Interviewer: The target is the allergen Tha p 1 from Thaumetopoea pityocampa: GETYSDKYDTIDVNEVLQSERLLKGYVECLLDKGRCTPDGKELKDTLPDALEHECSKCTEKQKSGADTVIRHLVNKRPELWKELAVKYDPENIYQERYKDRLESVKEH

The starting minibinder is: GLTEEEFTMLLIQDILDNLREFLEEDTDEDVLIFIRHSFTSFKATPELKDALIYLLEQMMIVVKNAKDFSEEVYEEAEELYEEAKQ

Predicted complex (target, then binder):
Amino acid sequence: GETYSDKYDTIDVNEVLQSERLLKGYVECLLDKGRCTPDGKELKDTLPDALEHECSKCTEKQKSGADTVIRHLVNKRPELWKELAVKYDPENIYQERYKDRLESVKEH
Amino acid sequence: GLTEEEFTMLLIQDILDNLREFLEEDTDEDVLIFIRHSFTSFKATPELKDALIYLLEQMMIVVKNAKDFSEEVYEEAEELYEEAKQ
């Protein structure tokens, strides 16, 4: 079907989340504070569309990866979550729209 | 603005600067993760094959010149370099 490119689906998101320098590099890429690796650029270019359409065009690996990343940022790195939300959801549209799903990941 | 080639060369410099910091501050395991990740990111983009080969050549040089040379890190970079060239 119509999905985003799967060429970076080999990237191990858990490996990124466990490395402070790698995670910060992706966050800086998304915040326009650093240059993006090829996969980081694809993520940045795709993210607004994925937010608008609830990841409907994401591959299954991308959906699973997004869930893993969101759970990590919300629960373990709330400061990074906040910075990204300011840039990509400044009017709180997506956090309100997806409120129930976000509350379900916070439980702990 | 920057051409794609100019952007790629600046990105490579950023990656090499990060590698130098990794080699001074982090464990070999974290360095290996960084090198392998950089490989995976570039390898997935066929247009970047020559850039990937150049990046790995430069990584081997950086690792070889590090204050605390790690044979394990160097051998991994070399293996990835050979893989990129196939």

Designer: All structures and binding effects here are predictions, so experiments might disagree.

Interviewer: How would you characterise the impact of p.His37Tyr on the bound state?

Designer: It is predicted to be greatly destabilised, so the starting design remains the current lead. His37, in the binder's second helix, rests against target Ile11, Leu22 and Tyr26, hydrogen bonding to Tyr26. Tyrosine adds hydrogen bonds to target Thr37 and Asp39 but leaves Ile11. The larger ring may fit poorly despite those extra bonds.

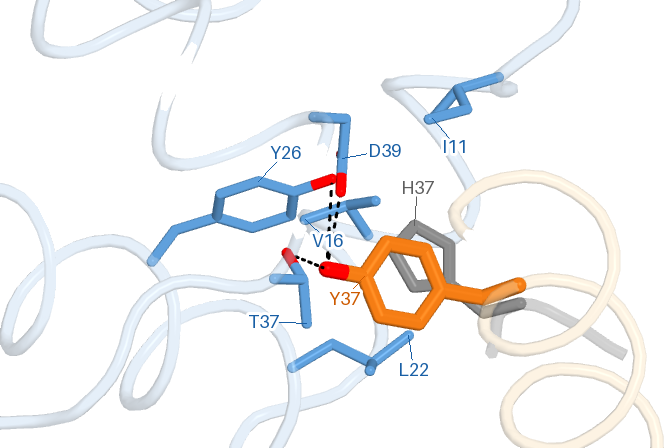
Binder p.His37Tyr, with the old side chain gray, the new one orange, and target residues including Ile11, Tyr26 and Asp39 blue. Dashes in these pictures mark polar contacts in a single prediction; some don't hold up in repeat predictions, and the text doesn't count them.

Interviewer: Which direction does affinity move with p.Phe7Glu + p.Phe34Tyr?

Designer: Upward in the predictions, making this the current lead. In the binder's first helix, Phe7 lies against target Arg35, whereas glutamate forms a salt bridge with it. Position 34, in the second helix, touches target Leu22 with either ring. Charge pairing plausibly helps, but neither swap is tested alone.

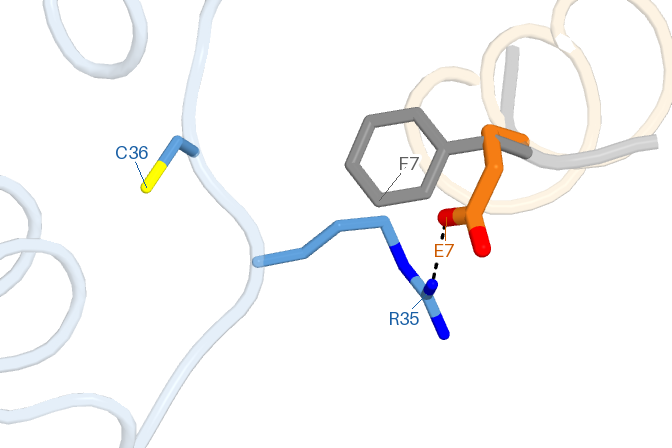
Binder p.Phe7Glu with target Arg35 and Cys36.

Interviewer: Does the binder bind better with p.Phe22Trp + p.Ser41Tyr?

Designer: No, predicted binding is about the same, so neither is kept. Tryptophan preserves the first helix's contact with target Arg21. In the second helix, position 41 trades a hydrogen bond to target Asp39 for packing against Thr37, Pro38 and Asp39, perhaps an even exchange.

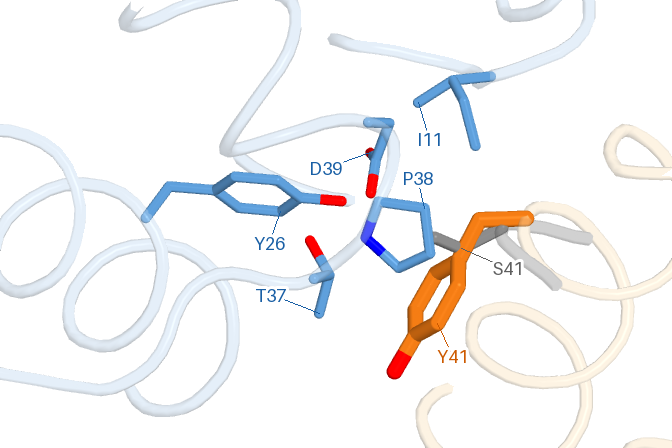
Binder p.Ser41Tyr with target Thr37, Pro38 and Asp39.

Interviewer: How does p.Leu11Ile + p.Thr40Phe affect the bound state?

Designer: The modelled complex is strongly destabilised. Binder Leu11, in the first helix, lies along target Arg35, Cys36 and Thr37; isoleucine meets Pro38 instead. Binder Thr40, in the second, contacts target Thr10 and Ile11, while phenylalanine only grazes Thr10. The binder shifts and loses salt bridges from its Asp14 and Glu25, suggesting a shape mismatch.

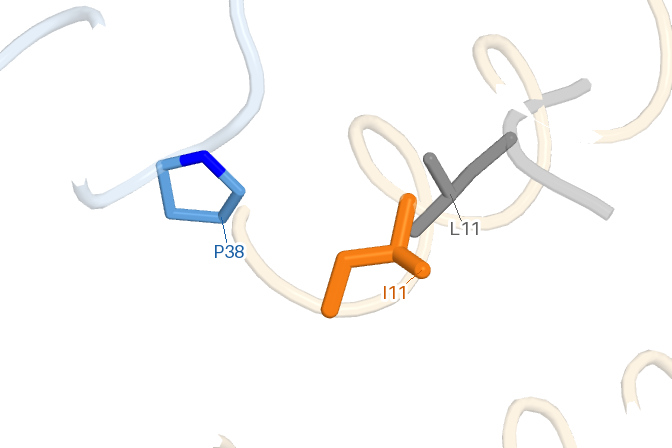
Binder p.Leu11Ile with target Pro38, the old binder overlaid on the new pose.

Interviewer: Where does affinity go with p.Glu7Asp + p.Thr45Tyr?

Designer: Downward, as computed. The shorter aspartate still pairs with target Arg35. Binder Thr45, in a loop, hydrogen bonds to target Tyr8; tyrosine instead bonds to target Glu42 and leans on Lys7, Pro38 and Asp39. Either the shorter acid or the lost Tyr8 bond could matter.

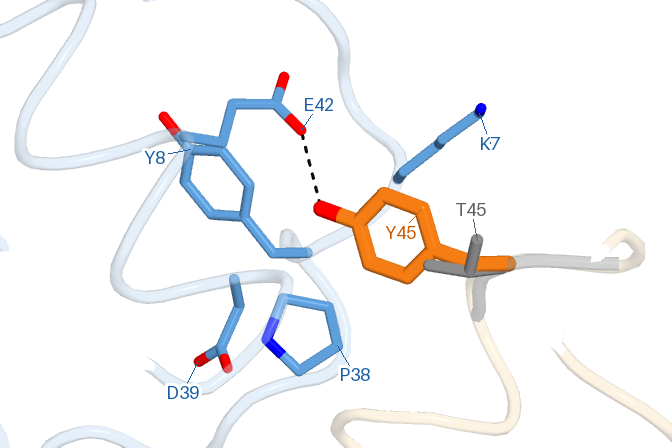
Binder p.Thr45Tyr with target Tyr8, Pro38 and Glu42.

Interviewer: Is binding better with p.Glu21Gln + p.Thr45Phe?

Designer: No, it is predicted to be worse. Binder Glu21, in the first helix, forms a salt bridge with target Arg21, which neutral glutamine hardly contacts. Phenylalanine sits against target Lys7, Tyr8 and Pro38 but has no hydroxyl to bond with Tyr8. Both polar losses may contribute.

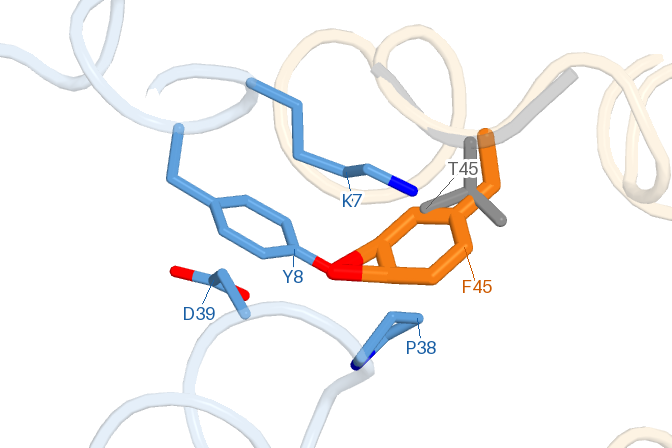
Binder p.Thr45Phe with target Lys7, Tyr8 and Pro38.

Interviewer: What does p.Leu10Tyr do to the bound state?

Designer: It sharply destabilises the predicted complex. Leucine, in the first helix, rests against target Arg35, whereas tyrosine meets Pro38 in a shifted pose. Binder Leu11 and Asp14 also lose their hold on Arg35. The bulky ring probably cannot fit where leucine does.

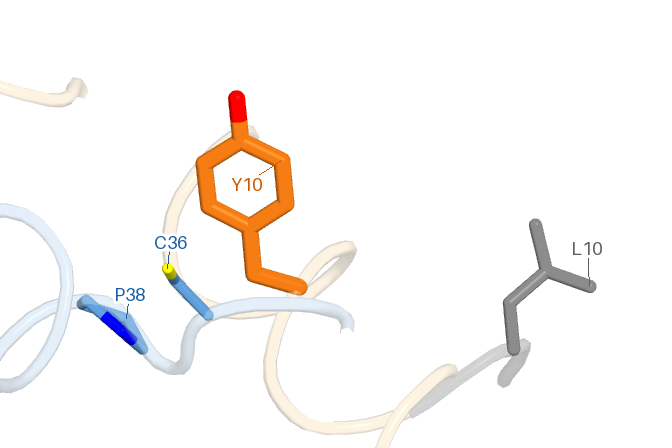
Binder p.Leu10Tyr with target Cys36 and Pro38, the old binder overlaid on the new pose.

Interviewer: Which way does affinity move with p.Phe22Tyr + p.Thr45Tyr?

Designer: Predicted affinity stays roughly put, and the current lead stands. Binder position 22 still touches target Arg21. This time binder Tyr45 keeps threonine's hydrogen bond to target Tyr8, adding others to Glu42 and the Pro38 backbone. Retaining the Tyr8 bond may be why tyrosine is tolerated here.

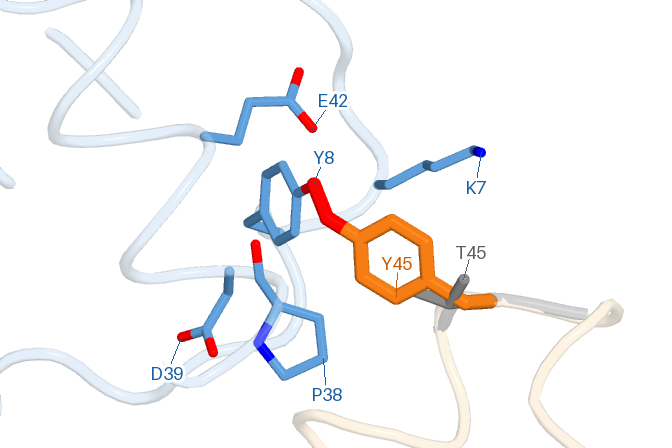
Binder p.Thr45Tyr with target Tyr8, Pro38 and Glu42.

Interviewer: Does p.Leu11Tyr + p.Ala44Gln improve binding?

Designer: No, computed binding is far worse. Tyrosine keeps leucine's contacts with target Arg35, Cys36 and Thr37. Binder Ala44, in the second helix, touches target Lys7 and Tyr8; glutamine leaves Lys7 and hydrogen bonds to target Thr10. These contacts do not explain so large a drop.

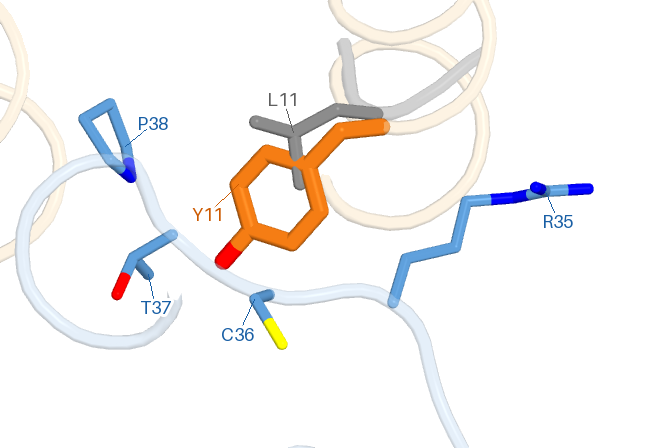
Binder p.Leu11Tyr with target Arg35, Cys36 and Thr37.

Interviewer: How does the bound state respond to p.Ile33Asn + p.Tyr34Leu?

Designer: It is heavily destabilised in the model. These second-helix neighbours lie against target Glu15 and Leu22 respectively, but their replacements only skim Leu22. A polar amide and a shorter, non-aromatic side chain probably leave this helical part of the target poorly covered.

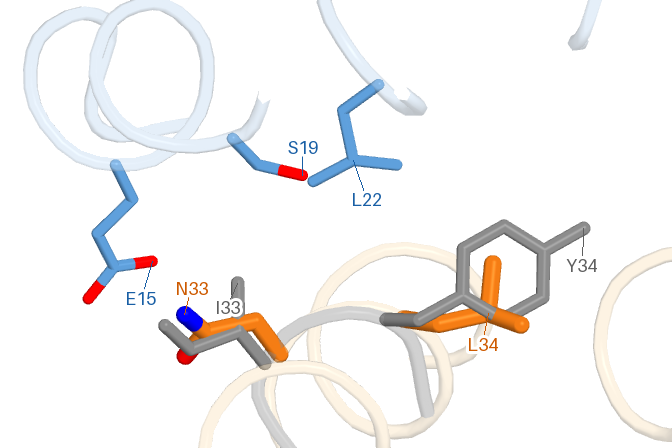
Binder p.Ile33Asn + p.Tyr34Leu with target Glu15, Ser19 and Leu22.

Interviewer: Which direction does affinity take with p.Thr40Met + p.Ser41Tyr?

Designer: Steeply downward, by prediction. Methionine keeps target Thr10 but loses Ile11, while tyrosine exchanges the bond to target Asp39 for contact with Tyr8, Thr37 and Pro38. Binder Leu10 and Leu11 leave target Arg35. Since binder Tyr41 is tolerated in an earlier round, methionine or the combined bulk seems the likelier cause.

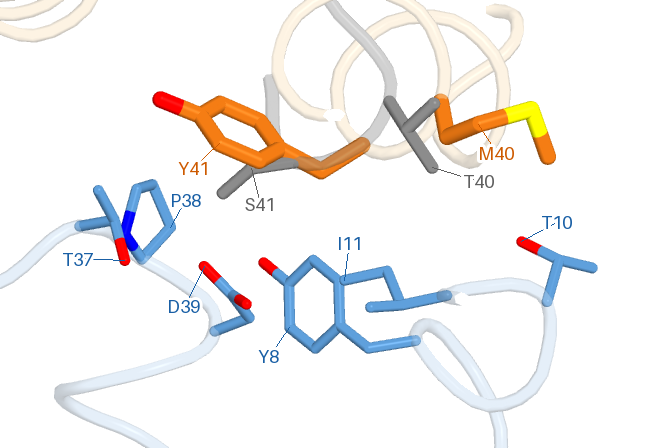
Binder p.Thr40Met + p.Ser41Tyr with target Tyr8, Thr10, Ile11 and Asp39.

Interviewer: Does the binder bind better with p.Leu11Phe + p.His37Met?

Designer: No, it is predicted to bind far worse. No reliable arrangement emerges, so the new contacts are unknown. The swaps may disturb both leucine's fit along the target's Arg35 loop and histidine's hydrogen bond to target Tyr26.

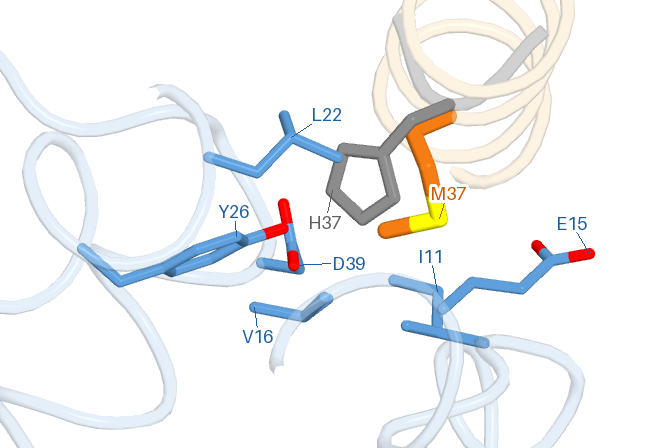
Binder p.His37Met with target Ile11, Leu22 and Tyr26.

Interviewer: What is the impact of p.Glu25Asn on the bound state?

Designer: The computed complex is destabilised. Binder Glu25, in the first helix, forms a salt bridge with target Arg21, which the shorter, neutral asparagine scarcely reaches. As a lone swap, this suggests that the charge pair matters.

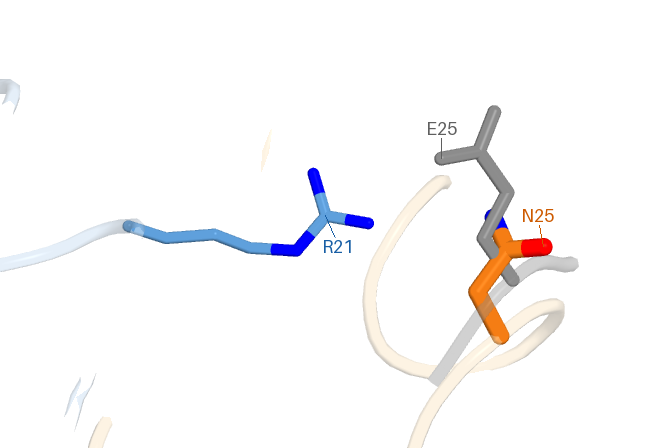
Binder p.Glu25Asn with target Arg21.

Interviewer: Where does p.Ile33Phe + p.Ala44Gln take affinity?

Designer: Far downward in the predictions. Phenylalanine keeps target Glu15 and adds Ser19 and Leu22, while glutamine retains target Lys7 and Tyr8. However, binder Thr40 loses target Ile11. Both rounds containing binder Gln44 fare badly, hinting that this position needs to stay small, though neither isolates it.

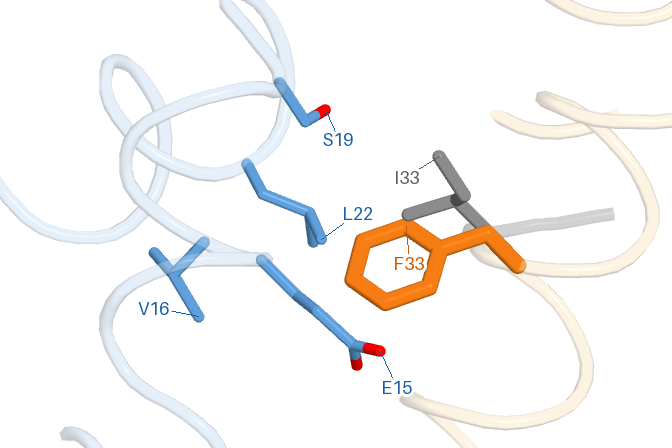
Binder p.Ile33Phe with target Glu15, Ser19 and Leu22.

Interviewer: Is binding stronger with p.Leu11Tyr + p.Ser41Leu?

Designer: No, modelled binding is about the same, so neither carries forward. Position 11 moves from target Arg35, Cys36 and Thr37 to Pro38. Binder Leu41 gives up serine's hydrogen bond but nestles against target Tyr8, Ile11, Thr37 and Asp39, and binder Arg36 pairs with target Glu15. Gains and losses may cancel.

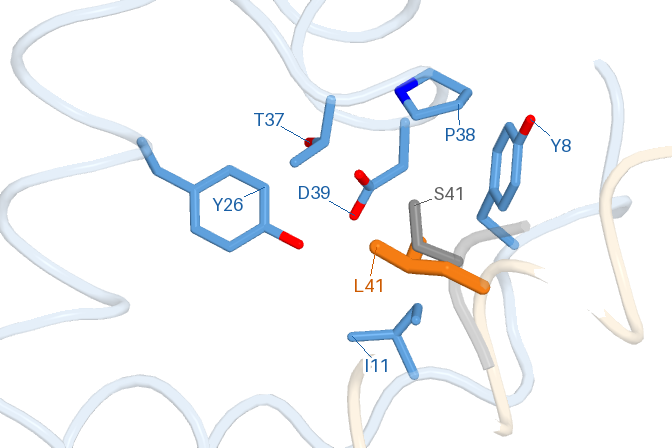
Binder p.Ser41Leu with target Tyr8, Ile11, Thr37 and Asp39.

Interviewer: How would you characterise the bound state with p.Ile33Ala + p.His37Phe?

Designer: Greatly destabilised, according to the model, and differently arranged. Alanine loses target Glu15 and only brushes Ser19 and Leu22. Phenylalanine contacts target Ile11, Glu15, Val16 and Leu22 but cannot replace histidine's hydrogen bond to Tyr26, which may help position the binder.

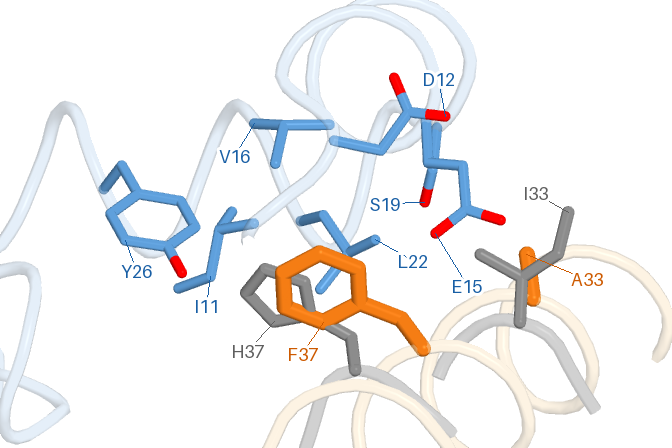
Binder p.Ile33Ala + p.His37Phe with target Ile11, Glu15, Leu22 and Tyr26.

Interviewer: Which way does affinity move with p.Asn18Asp?

Designer: Slightly upward, as predicted, and this becomes the current lead. Neither residue at this first-helix position contacts the target consistently. Binder Ser41 gains a bond to the target's Asp39 backbone, but that also appears in losing variants. Added negative charge may suit target Arg21, though the contacts do not establish this.

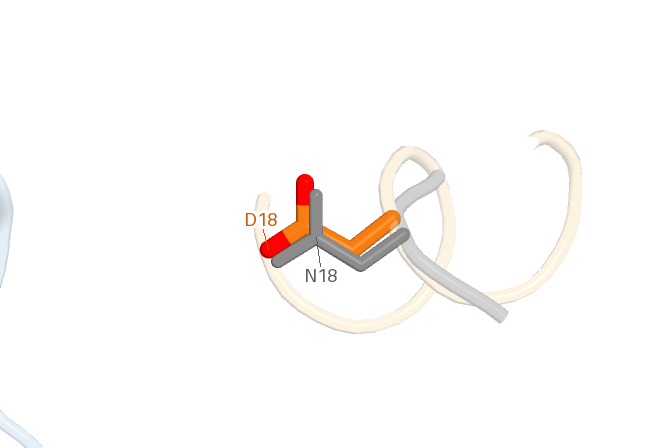
Binder p.Asn18Asp, with no target residue near enough to draw.

Interviewer: Does the binder bind better with p.Phe22Ala + p.Ser38His?

Designer: Yes, predicted binding is better, and both are kept. Alanine still touches target Arg21, which now also forms a salt bridge with binder Asp18 and contacts binder Tyr34. In the second helix, Ser38 has no lasting target contact, while histidine grazes target Leu22 and Thr37. Removing the phenyl ring may let Arg21 settle among its partners, but the swaps' effects cannot be separated.

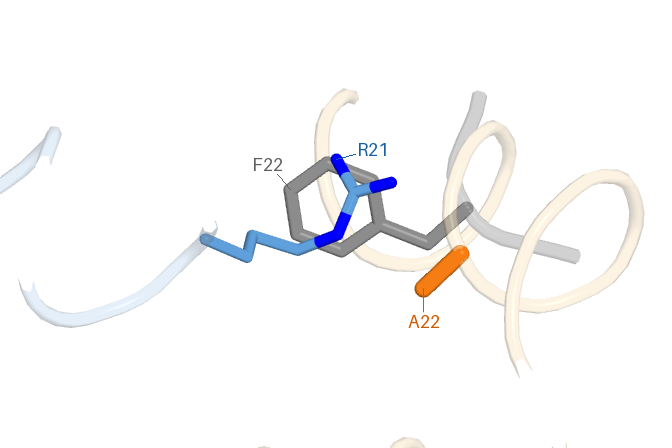
Binder p.Phe22Ala with target Arg21.

Interviewer: Which design is best overall?

Designer: The one carrying p.Phe7Glu + p.Asn18Asp + p.Phe22Ala + p.Phe34Tyr + p.Ser38His. It is predicted to bind far better than the start, with a confidently modelled interface. Its sequence is: GLTEEEETMLLIQDILDDLREALEEDTDEDVLIYIRHHFTSFKATPELKDALIYLLEQMMIVVKNAKDFSEEVYEEAEELYEEAKQ

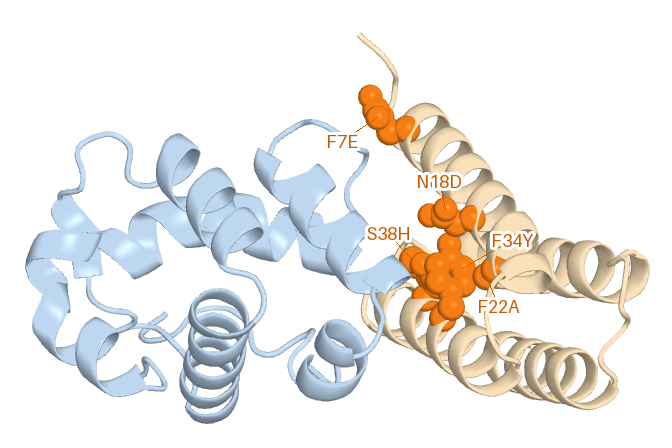
The final complex, with the target pale blue, the binder pale orange, and side chains differing from the start as orange spheres.

Interviewer: What does this target want from a binder?

Designer: The predictions favor acidic side chains around two target arginines. Binder Glu7 and Asp14 pair with target Arg35, supported by binder Leu10 and Leu11. Binder Asp18, Glu21, Glu25 and Asp26 surround target Arg21, with a small alanine sufficient at binder position 22.

Along the second helix, they favor close fit: binder Ile33 against target Glu15, an aromatic at 34 against target Leu22, and binder His37 bonding to target Tyr26. Binder Thr40 and Ala44 appear best left compact. The hydroxyls of binder Ser41 and Thr45 suit target Asp39 and Tyr8, although both positions accept larger residues in some combinations.

They argue against tyrosine at binder positions 10 and 37, removing acids around target Arg21, and, less certainly, enlarging binder positions 40 and 44. Extra contacts alone do not ensure better predicted binding.